The target is the bacterial hydrogenase maturation factor HypA: MHEMAIAQSIIEIVEREARKHNSSGVRKVKVQIGEFSGVVKEALEFSFEIAKSGTVAENAELEIEIVEFKARCKVCGFEINGVDDFNLFCSRCGDPMEIVSGREMRVEYIEIE

The starting antibody Fv, with its heavy chain (HC) and light chain (LC) each numbered sequentially: VH: QVQLQQSGADLVRPGASVKLSCTASGFDFTSYNIHWVKQRPEQGLEWIGRIFPAFGVAKYAPKFQDKATLTADTSSNTAYLQLSSLTSEDTAVYYCGRIYRIASWGQGTTLTVSS VL: DIVMTQSQKLMSTSVGDRVSITCKASQILELGLAWYQQKPGQSPKPLIYLINRRHTGVPDRFTGSGSGTDFTLTINNVQSDDLADYFCLQALSPTSTFGAGTKLELK

Here is the predicted structure of the unmutated complex.
């Protein structure tokens, strides 16, 4: 359900962009999905296959780039990369971490024709 | 290969203290929290606390604030759990590990507190 | 601290069934929820992290779901190898908390 709504949103964006370029077909859709977005890659792939039917993206390949989770402590500058230990409190000073990347959910580009 | 090797079973008397060890290999010991978990016989899992070895900073569950002390020795890649003022309620298996995305647990150390 | 409640302590099932194990948090967790499996005499085995992501080697019949304070581990087509204790874990606060566990047994 969550991934289906995302897939439908992707299709809407793709249709709008294809219309701007007067294209009747899309070959590839490139999306960025954050590691910390809650989106399951395989579920999104499945949902996209369903949602693309009957659209300009019917024959499009979906390419998903997973963007690494990164966070930084605003107080002491300690950084973490990747979701190893979820706890979002700084291991050095205990203050809350600022998420720098990993919540992305966006269409990066499409390839027409 | 992330591995955590724990010290062997221990039998201690009430009122004593004990220090359990957990030696890490296959990853940069200083860069990840080491967690400790208690499991009493036929009971569930209780999170004791965690330590970040590079800084020696530990956090504890409220229940264990006055019972447990976590330390780490970065020269030997070894984390320690010290338990004080032992009672029969401390009889349990104690696990160390990384517990979230890169989850790897030690084999557990059985502690028996008996008169 | 965040309290994790697994309201069912014991669930009986048959091979081939679909079962759902629930876990409720005393606070909203965002994505800080994991599931563990434990069989007698063994260390706990990770199943799910970030609410719905399977650890390596976990069969796809195990699925995690939920949001906010309400989370579910669903096991489709239960196998005899799935009979175990199941624990949820929260990792959002500066400390972590396990649920009390749900034992899955054969009818």
């Amino acid at each position: 359900m969550h991934e289906m709504a995302i897939a439908q949103s992707i299709i809407e964006i793709v249709e709008r962009e294809a219309r701007k370029h007067n294209s009747s077909g899309v070959r590839k859709v490139k999306v960025q999905i954050g590691e910390f977005s809650g989106v399951v890659k395989e579920a999104l792939e499945f949902s996209f296959e369903i949602a693309k039917s009957g659209t300009v993206a019917e024959n499009a390949e979906l390419e998903i780039e997973i963007v690494e989770f990164k966070a930084r402590c605003k107080v002491c500058g300690f950084e973490i990369n990747g979701v190893d230990d979820f706890n979002l409190f700084c291991s050095r000073c205990g203050d809350p971490m600022e998420i720098v990347s990993g919540r992305e959910m966006r269409v990066e580009y499409i390839e027409i024709e | 290969q992330v591995q955590l090797q724990q010290s062997g079973a221990d039998l201690v008397r009430p009122g004593a203290s004990v220090k359990l060890s957990c030696t890490a290999s296959g990853f940069d010991f200083t860069s990840y929290n080491i967690h400790w978990v208690k499991q009493r016989p036929e009971q569930g899992l209780e999170w004791i606390g965690r330590i970040f070895p590079a800084f020696g900073v530990a956090k504890y569950a409220p229940k264990f604030q006055d019972k447990a002390t976590l330390t780490a020795d970065t020269s030997s890649n070894t984390a320690y759990l010290q338990l004080s003022s032992l009672t029969s309620e401390d009889t349990a298996v104690y696990y160390c590990g990384r517990i979230y995305r890169i989850a790897s647990w030690g084999q557990g150390t059985t502690l028996t507190v008996s008169s | 601290d965040i309290v994790m409640t697994q309201s069912q302590k014991l669930m009986s099932t048959s091979v081939g069934d679909r079962v759902s194990i629930t876990c409720k948090a005393s606070q909203i967790l965002e994505l800080g929820l994991a599931w563990y499996q434990q069989k007698p005499g063994q260390s706990p085995k990770p199943l799910i992290y970030l609410i719905n992501r399977r650890h390596t080697g976990v069969p796809d019949r195990f699925t995690g779901s939920g949001s906010g304070t309400d989370f579910t581990l669903t096991i489709n087509n239960v196998q005899s190898d799935d009979l175990a204790d199941y624990f949820c874990l929260q990792a959002l606060s500066p400390t972590s908390t396990f649920g009390a566990g749900t034992k899955l047994e054969l009818k």

All structures and effects on binding come from a prediction model's assessment of the interface, not from measurement.

## HC 50, HC 102 and LC 92

What happens with HC R50T, HC I102H and LC L92F? HC Arg50 grazes target Asn87, Phe89 and Ser91, HC Ile102 rests against target Asp84, and LC Leu92 meets target Phe86.

The combination is predicted to be strongly deleterious. The model cannot place the antibody reliably, so the new contacts are unknown and no single change can be blamed.

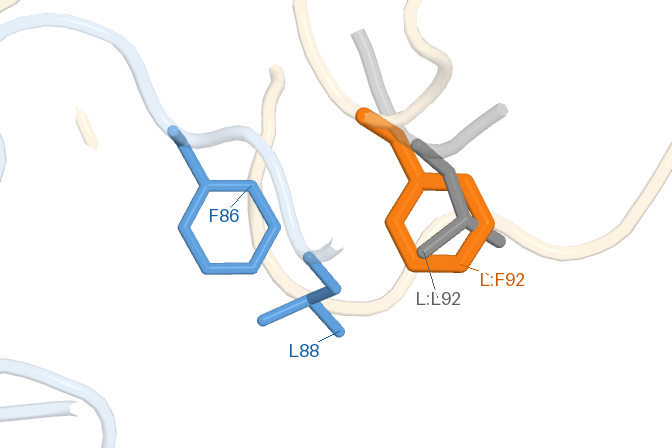
LC L92F near target Phe86 and Leu88, with the old side chain gray, the new one orange and target residues blue. These views use one predicted model apiece and draw its polar contacts as dashes; the discussion ignores those that don't recur across predictions.

## HC 98 and LC 50

How does HC R98I fare with LC L50S? HC Arg98 forms a salt bridge with target Asp84, while LC Leu50 lies against target Phe36, Val83 and Phe86.

By the model, this variant is far less likely to bind, and its pose is uncertain. Isoleucine cannot pair with a charge, and serine is probably too small and polar to cover the hydrophobic patch.

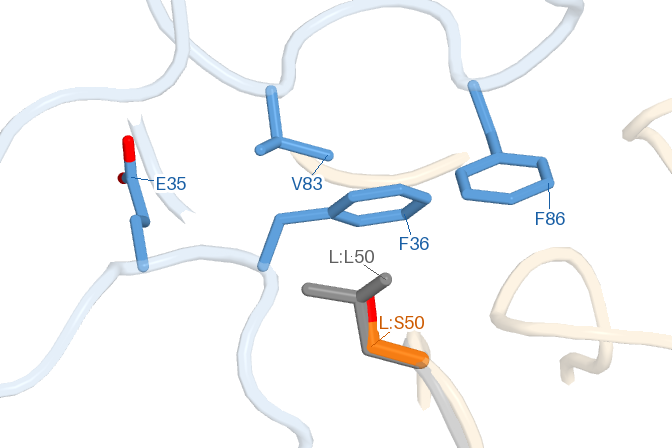
LC L50S overlaid on the baseline pose, with target Phe36, Val83 and Phe86.

## LC 53 and LC 91

What do LC R53V and A91H do? LC Arg53 hydrogen-bonds to the backbone of target Glu35 and Val39, and LC Ala91 just reaches target Phe86 and Asn87.

They are expected to hurt badly, and no dependable pose emerges. Valine's side chain cannot make hydrogen bonds, and histidine may crowd a space suited to alanine.

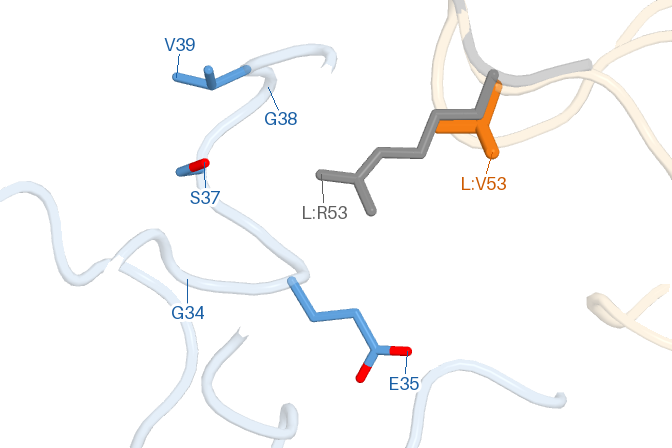
LC R53V overlaid on the baseline pose, with target Glu35, Gly38 and Val39.

## HC 100 and LC 32

What is the effect of HC Y100D with LC G32W? Both old residues face target Phe86, HC Tyr100 in close contact and LC Gly32 only marginally.

The pair is predicted to be deleterious, with the binding geometry unresolved. Aspartate likely suits this aromatic neighbor poorly, and tryptophan may not fit where there was no side chain.

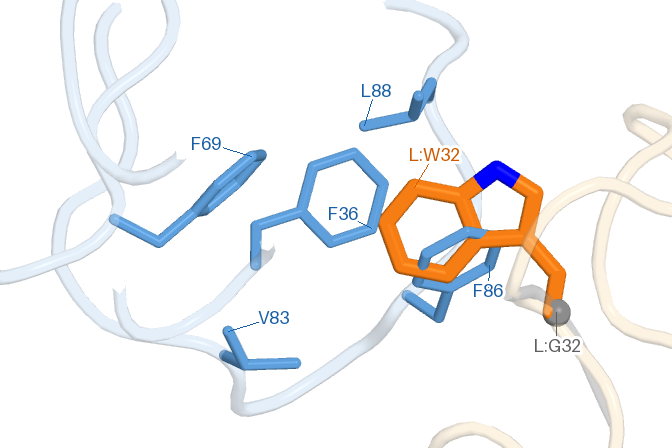
LC G32W overlaid on the baseline pose, with target Phe36, Val83, Phe86 and Leu88.

## HC 52 and LC 91

How do HC F52E and LC A91D affect the interface? HC Phe52 sits against target Phe78 and Ser91, and LC Ala91 brushes target Phe86 and Asn87.

Binding becomes much less likely, by the model, which finds no convincing arrangement. Both changes bring negative charge toward target phenylalanines and a loop already carrying Asp84 and Asp85, a plausible double penalty.

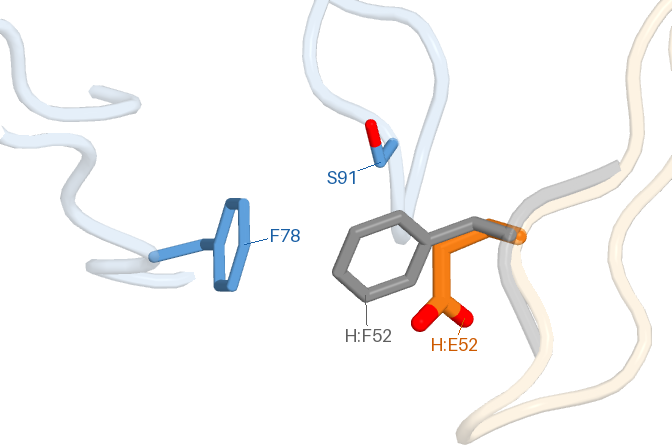
HC F52E overlaid on the baseline pose, with target Phe78 and Ser91.

## LC 31, 52 and 93

What follows from LC L31F, N52R and S93L? LC Leu31 contacts target Phe36 and Gly38. LC Asn52 hydrogen-bonds to the backbone of target Gly38 and touches Val40, and the backbone of LC Ser93 bonds to target Asn87.

These changes are expected to hurt, leaving the pose in doubt. Each enlarges a side chain, which may prevent the close approach that backbone hydrogen bonds need.

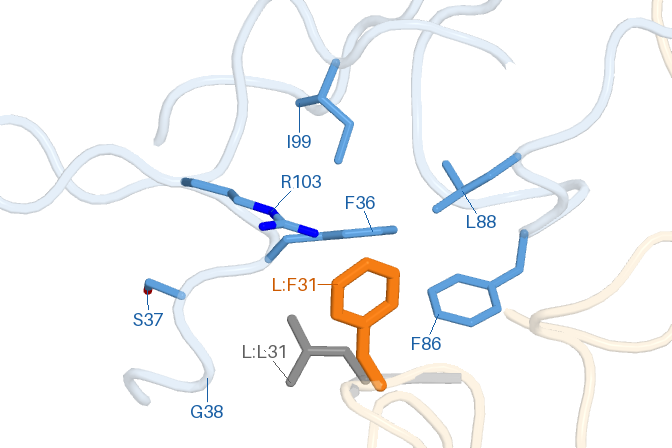
LC L31F beside target Phe36, Ser37 and Gly38.

## HC 52 and HC 55

How does the model respond to HC F52Y and F55Q? Both phenylalanines meet target Phe78 and Ser91, and HC Phe55 also reaches target Arg92.

It predicts a strongly deleterious effect and settles on no clear complex. Tyrosine keeps its ring whereas glutamine gives one up, making F55Q the likelier cause.

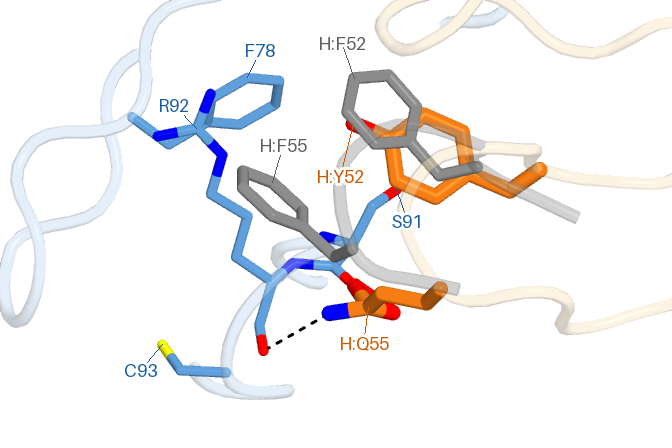
HC F55Q and F52Y near target Phe78, Ser91 and Arg92.

## HC 50 and HC 55

What about HC R50D with F55I? HC Arg50 skims target Asn87, Phe89 and Ser91, while HC Phe55 covers target Phe78, Ser91 and Arg92.

This variant is expected to hurt severely and cannot be positioned with confidence. Isoleucine is hydrophobic but lacks a flat face, which may matter here. The charge reversal near an acidic target loop could also be responsible.

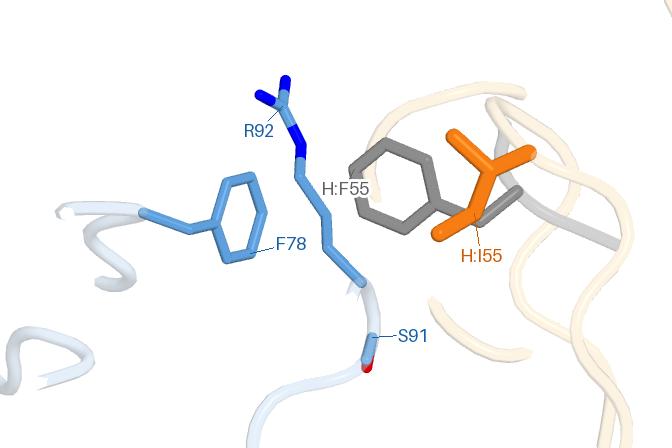
HC F55I facing target Phe78, Ser91 and Arg92.

## HC 50 and LC 53

What comes of replacing two arginines through HC R50I and LC R53E? HC Arg50 lightly touches target Asn87, Phe89 and Ser91, and LC Arg53 bonds to the backbone of target Glu35 and Val39.

The result is far less likely to bind, by the model, with no trustworthy pose. Glutamate cannot donate hydrogen bonds and may repel target Glu35. Every HC Arg50 replacement has fared badly, though always alongside other changes.

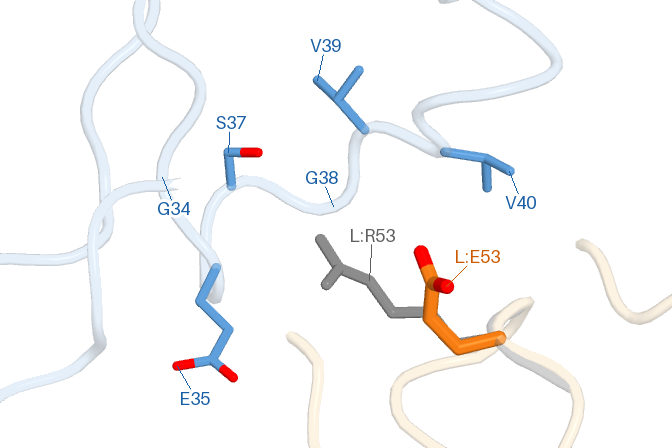
LC R53E overlaid on the baseline pose, with target Glu35, Gly38 and Val39.

## LC 92 and LC 94

How do LC L92F and P94T perform in the third LC binding loop? LC Leu92 leans on target Phe86, and LC Pro94 on target Phe89.

Together they are predicted to be deleterious, and their contacts cannot be read reliably. L92F now appears in two unfavorable variants, so its rigid ring may fit poorly, although it is never tested alone.

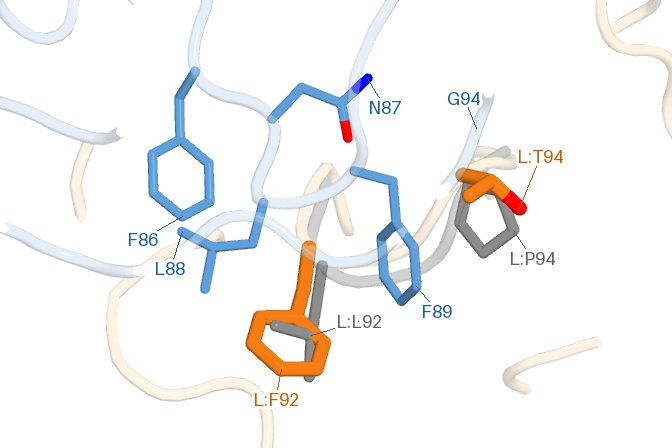
LC L92F and P94T along target Phe86, Leu88 and Phe89.

## HC 52 and HC 99

What does HC F52Y do when paired with HC I99L? HC Phe52 contacts target Phe78 and Ser91, whereas HC Ile99 has no consistent target contact.

The pair is predicted to be beneficial and becomes the baseline. HC Tyr52 keeps the same partners, and HC Leu99 still has none. Nearby, HC Arg101 takes over the salt bridge to target Asp84 from HC Arg98 but loses its backbone bond to that residue, and HC Tyr32 shifts from target Asp84 to Asp85. A subtle loop adjustment may explain the gain, but the contacts do not show which change drives it. Tyrosine's acceptance here strengthens the earlier suspicion of HC F55Q.

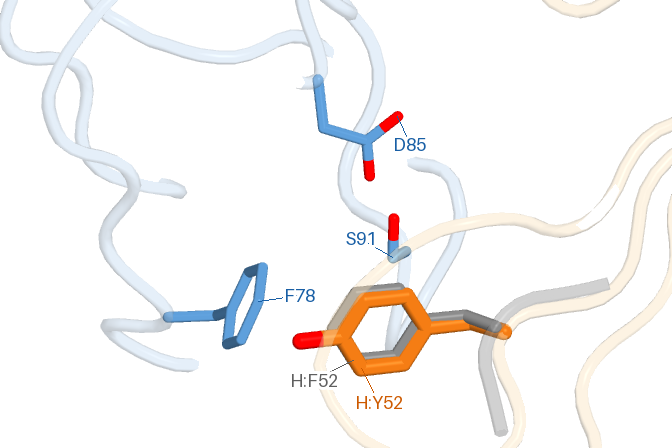
HC F52Y with target Phe78, Asp85 and Ser91.

## HC 55 and LC 53

How does this baseline take HC F55V and LC R53T? HC Phe55 lies across target Phe78, Ser91 and Arg92, and LC Arg53 bonds to the backbone of target Glu35 and Val39.

A large deleterious effect is predicted, without a well-defined pose. Both replacements are short and branched, and may simply fail to reach the old partners.

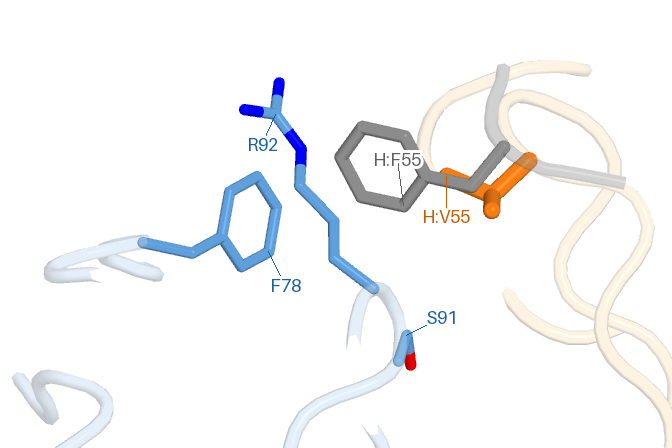
HC F55V opposite target Phe78, Ser91 and Arg92.

## HC 33 and LC 53

What results from HC N33Q with LC R53I? HC Asn33 nestles against target Asp85, bonding to it through backbone and side chain, and also bonds to target Ser91. LC Arg53 holds the backbone of target Glu35 and Val39.

The changes are expected to hurt greatly, and the antibody's placement becomes uncertain. Glutamine's extra flexible link may misalign its amide, while isoleucine offers no side-chain hydrogen bond.

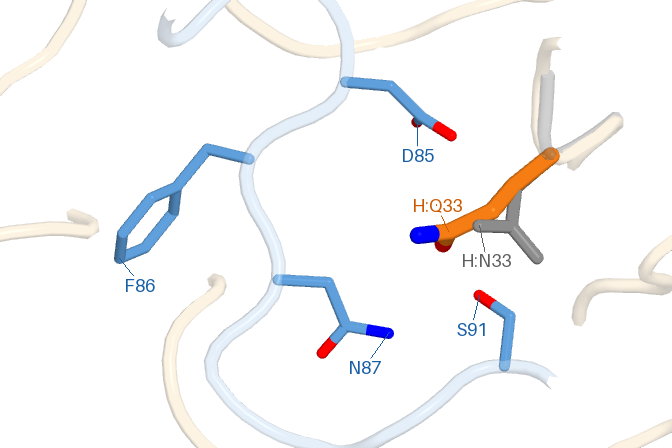
HC N33Q overlaid on the baseline pose, with target Asp85, Asn87 and Ser91.

## HC 32 and HC 52

What happens when HC Y32L and Y52H replace two tyrosines? HC Tyr32 touches target Asp85, and HC Tyr52 touches target Phe78 and Ser91.

The variant is predicted to be neutral, so the baseline stays. HC Leu32 contacts target Asp84 instead, and HC His52 keeps target Ser91 but loses Phe78. Position 32 apparently needs no ring, and a smaller ring seems adequate at 52.

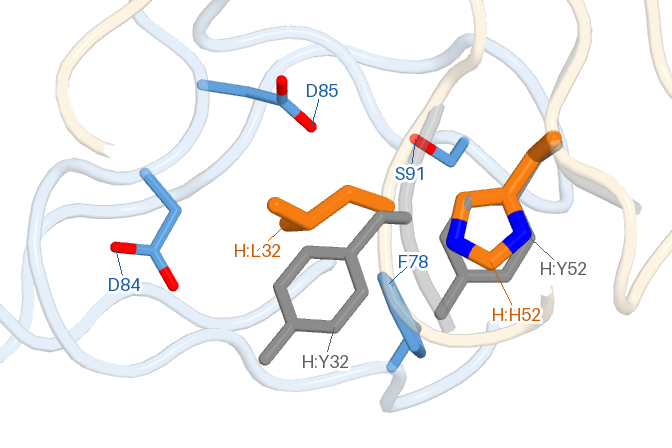
HC Y52H and Y32L with target Phe78, Asp84, Asp85 and Ser91.

## HC 100 and LC 94

How do HC Y100I and LC P94Y fare? HC Tyr100 rests on target Phe86, and LC Pro94 on target Phe89.

By the model, binding is about as likely as before, and neither change is kept. HC Ile100 retains target Phe86 and adds Asp84, while LC Tyr94 retains target Phe89. HC Tyr32 moves back to target Asp84, and LC Leu92 regains contact with target Phe86. Both changed sites seem to accept other ways of covering a phenylalanine.

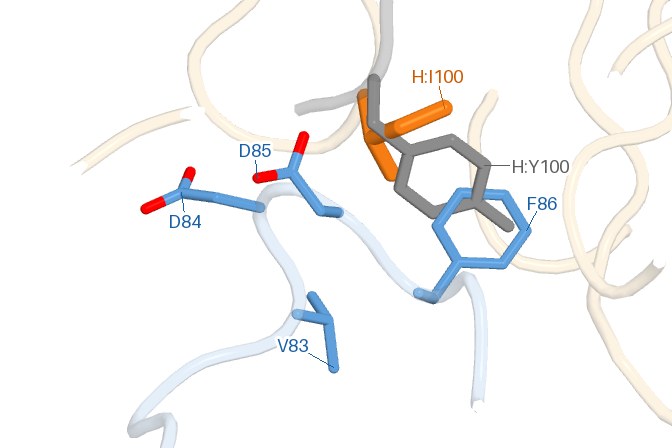
HC Y100I near target Asp84 and Phe86.

## HC 55, HC 102 and LC 30

What is the effect of HC F55W, HC I102M and LC E30G? HC Phe55 meets target Phe78, Ser91 and Arg92, HC Ile102 abuts target Asp84, and LC Glu30 forms a salt bridge with target Arg103.

The set is expected to hurt considerably, and no firm pose is found. Glycine removes the charge pair, and tryptophan may be too broad for a site fitted to phenylalanine. Their shares of the loss cannot be separated.

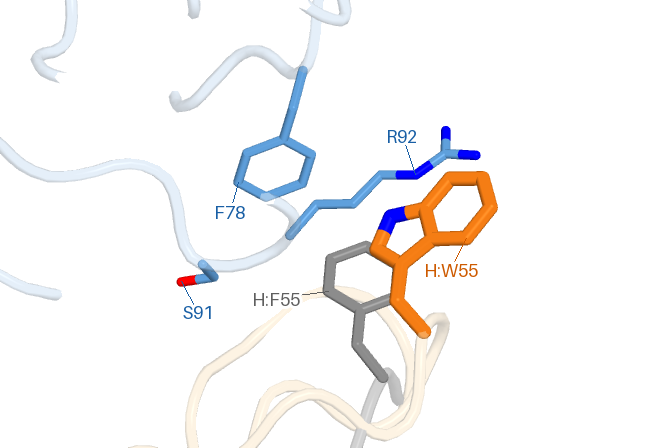
HC F55W beside target Phe78, Ser91 and Arg92.

## HC 33, LC 92 and LC 94

What do HC N33H, LC L92R and LC P94Q bring about? HC Asn33 bonds to target Asp85 and Ser91. In this baseline LC Leu92 only grazes target Leu88 and Phe89, and LC Pro94 contacts target Phe89.

This variant is more likely to bind, by the model, and all three changes carry forward. HC His33 preserves the hydrogen bonds and also reaches target Asn87. LC Arg92 settles against target Leu88, while LC Gln94 keeps target Phe89 and adds a bond to the backbone of target Gly94. HC Arg101 and Ile102 also gain backbone bonds with target Asp84. The benefit probably comes from extending contacts while preserving existing ones, though no change is isolated.

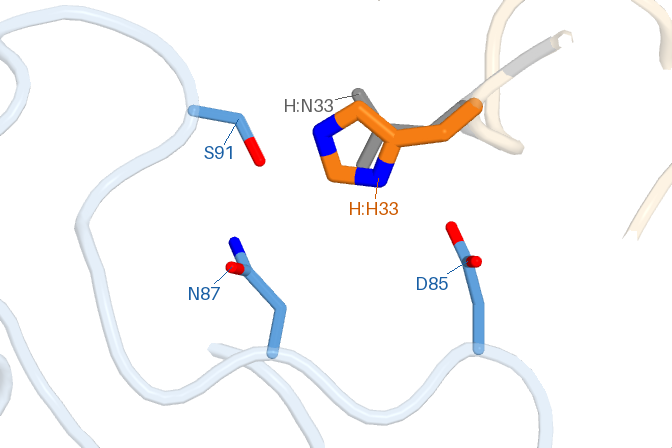
HC N33H with target Asp85, Asn87 and Ser91.

## HC 100 and LC 53

How does HC Y100M combine with LC R53Q? HC Tyr100 lies against target Phe86, and LC Arg53 bonds to the backbone of target Glu35 and Val39.

The changes are expected to help, and both are kept. HC Met100 still covers target Phe86, and LC Gln53 keeps the bond to target Val39 while losing Glu35. The backbone bonds from HC Arg101 and Ile102 to target Asp84 give way to one between HC Arg101 and target Val83. Unlike valine, isoleucine, threonine or glutamate, glutamine combines reach with a hydrogen-bond donor, which may be why it is tolerated. The contacts alone do not explain the gain.

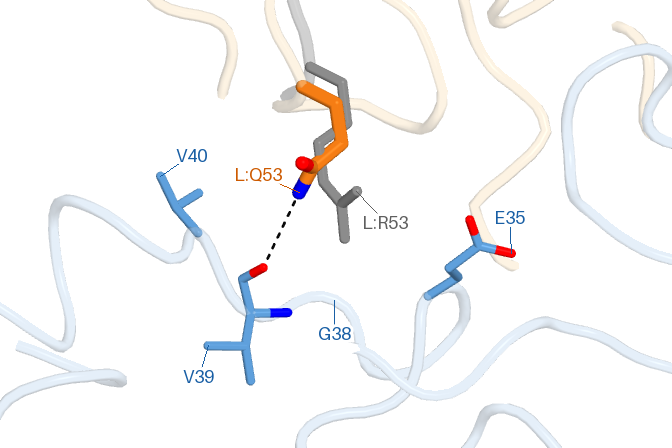
LC R53Q beside target Glu35, Gly38, Val39 and Val40.

## The resulting design

The best design carries HC N33H, F52Y, I99L and Y100M with LC R53Q, L92R and P94Q. By the model, it is far more likely to bind than the start, and its interface is confidently predicted.

Its sequence is: VH: QVQLQQSGADLVRPGASVKLSCTASGFDFTSYHIHWVKQRPEQGLEWIGRIYPAFGVAKYAPKFQDKATLTADTSSNTAYLQLSSLTSEDTAVYYCGRLMRIASWGQGTTLTVSS VL: DIVMTQSQKLMSTSVGDRVSITCKASQILELGLAWYQQKPGQSPKPLIYLINQRHTGVPDRFTGSGSGTDFTLTINNVQSDDLADYFCLQARSQTSTFGAGTKLELK

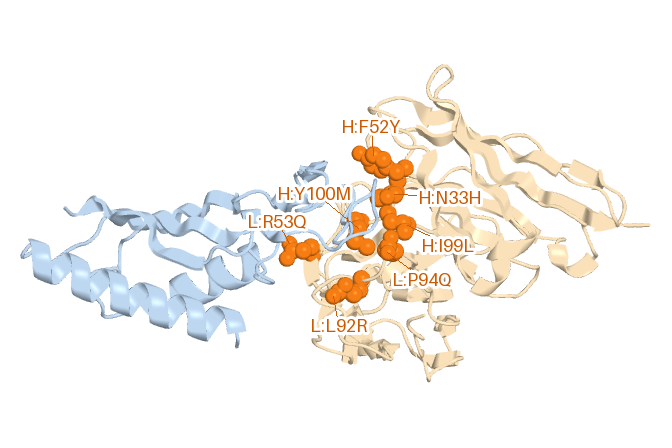
The whole final complex, with the target pale blue, the binder pale orange and side chains that differ from the start as orange spheres.

## What HypA wants from a binder

The predictions favor polar partners for the target's acidic residues: HC Arg101 pairing with Glu35 and Asp84, and histidine or asparagine at HC 33 bonding to Asp85 and Ser91. Target Phe86 favors uncharged, hydrophobic cover from LC Leu50 and from methionine, isoleucine or tyrosine at HC 100. Around target Phe78, Ser91 and Arg92, the preference is for a ring at HC 52 and phenylalanine itself at HC 55.

Along the target's Phe36 to Val40 loop, the model favors LC Leu31, LC Asn52 and a long hydrogen-bond donor at LC 53. LC Arg92 and Gln94 extend the interface to target Leu88, Phe89 and Gly94.

The predictions discourage new acidic side chains near the target's phenylalanines and acidic residues, branched residues at LC 53, added bulk at LC 32 or 91, phenylalanine at LC 92, and replacing HC Arg50, Phe55 or Ile102. Every variant combines changes, so these preferences for single positions remain inferences.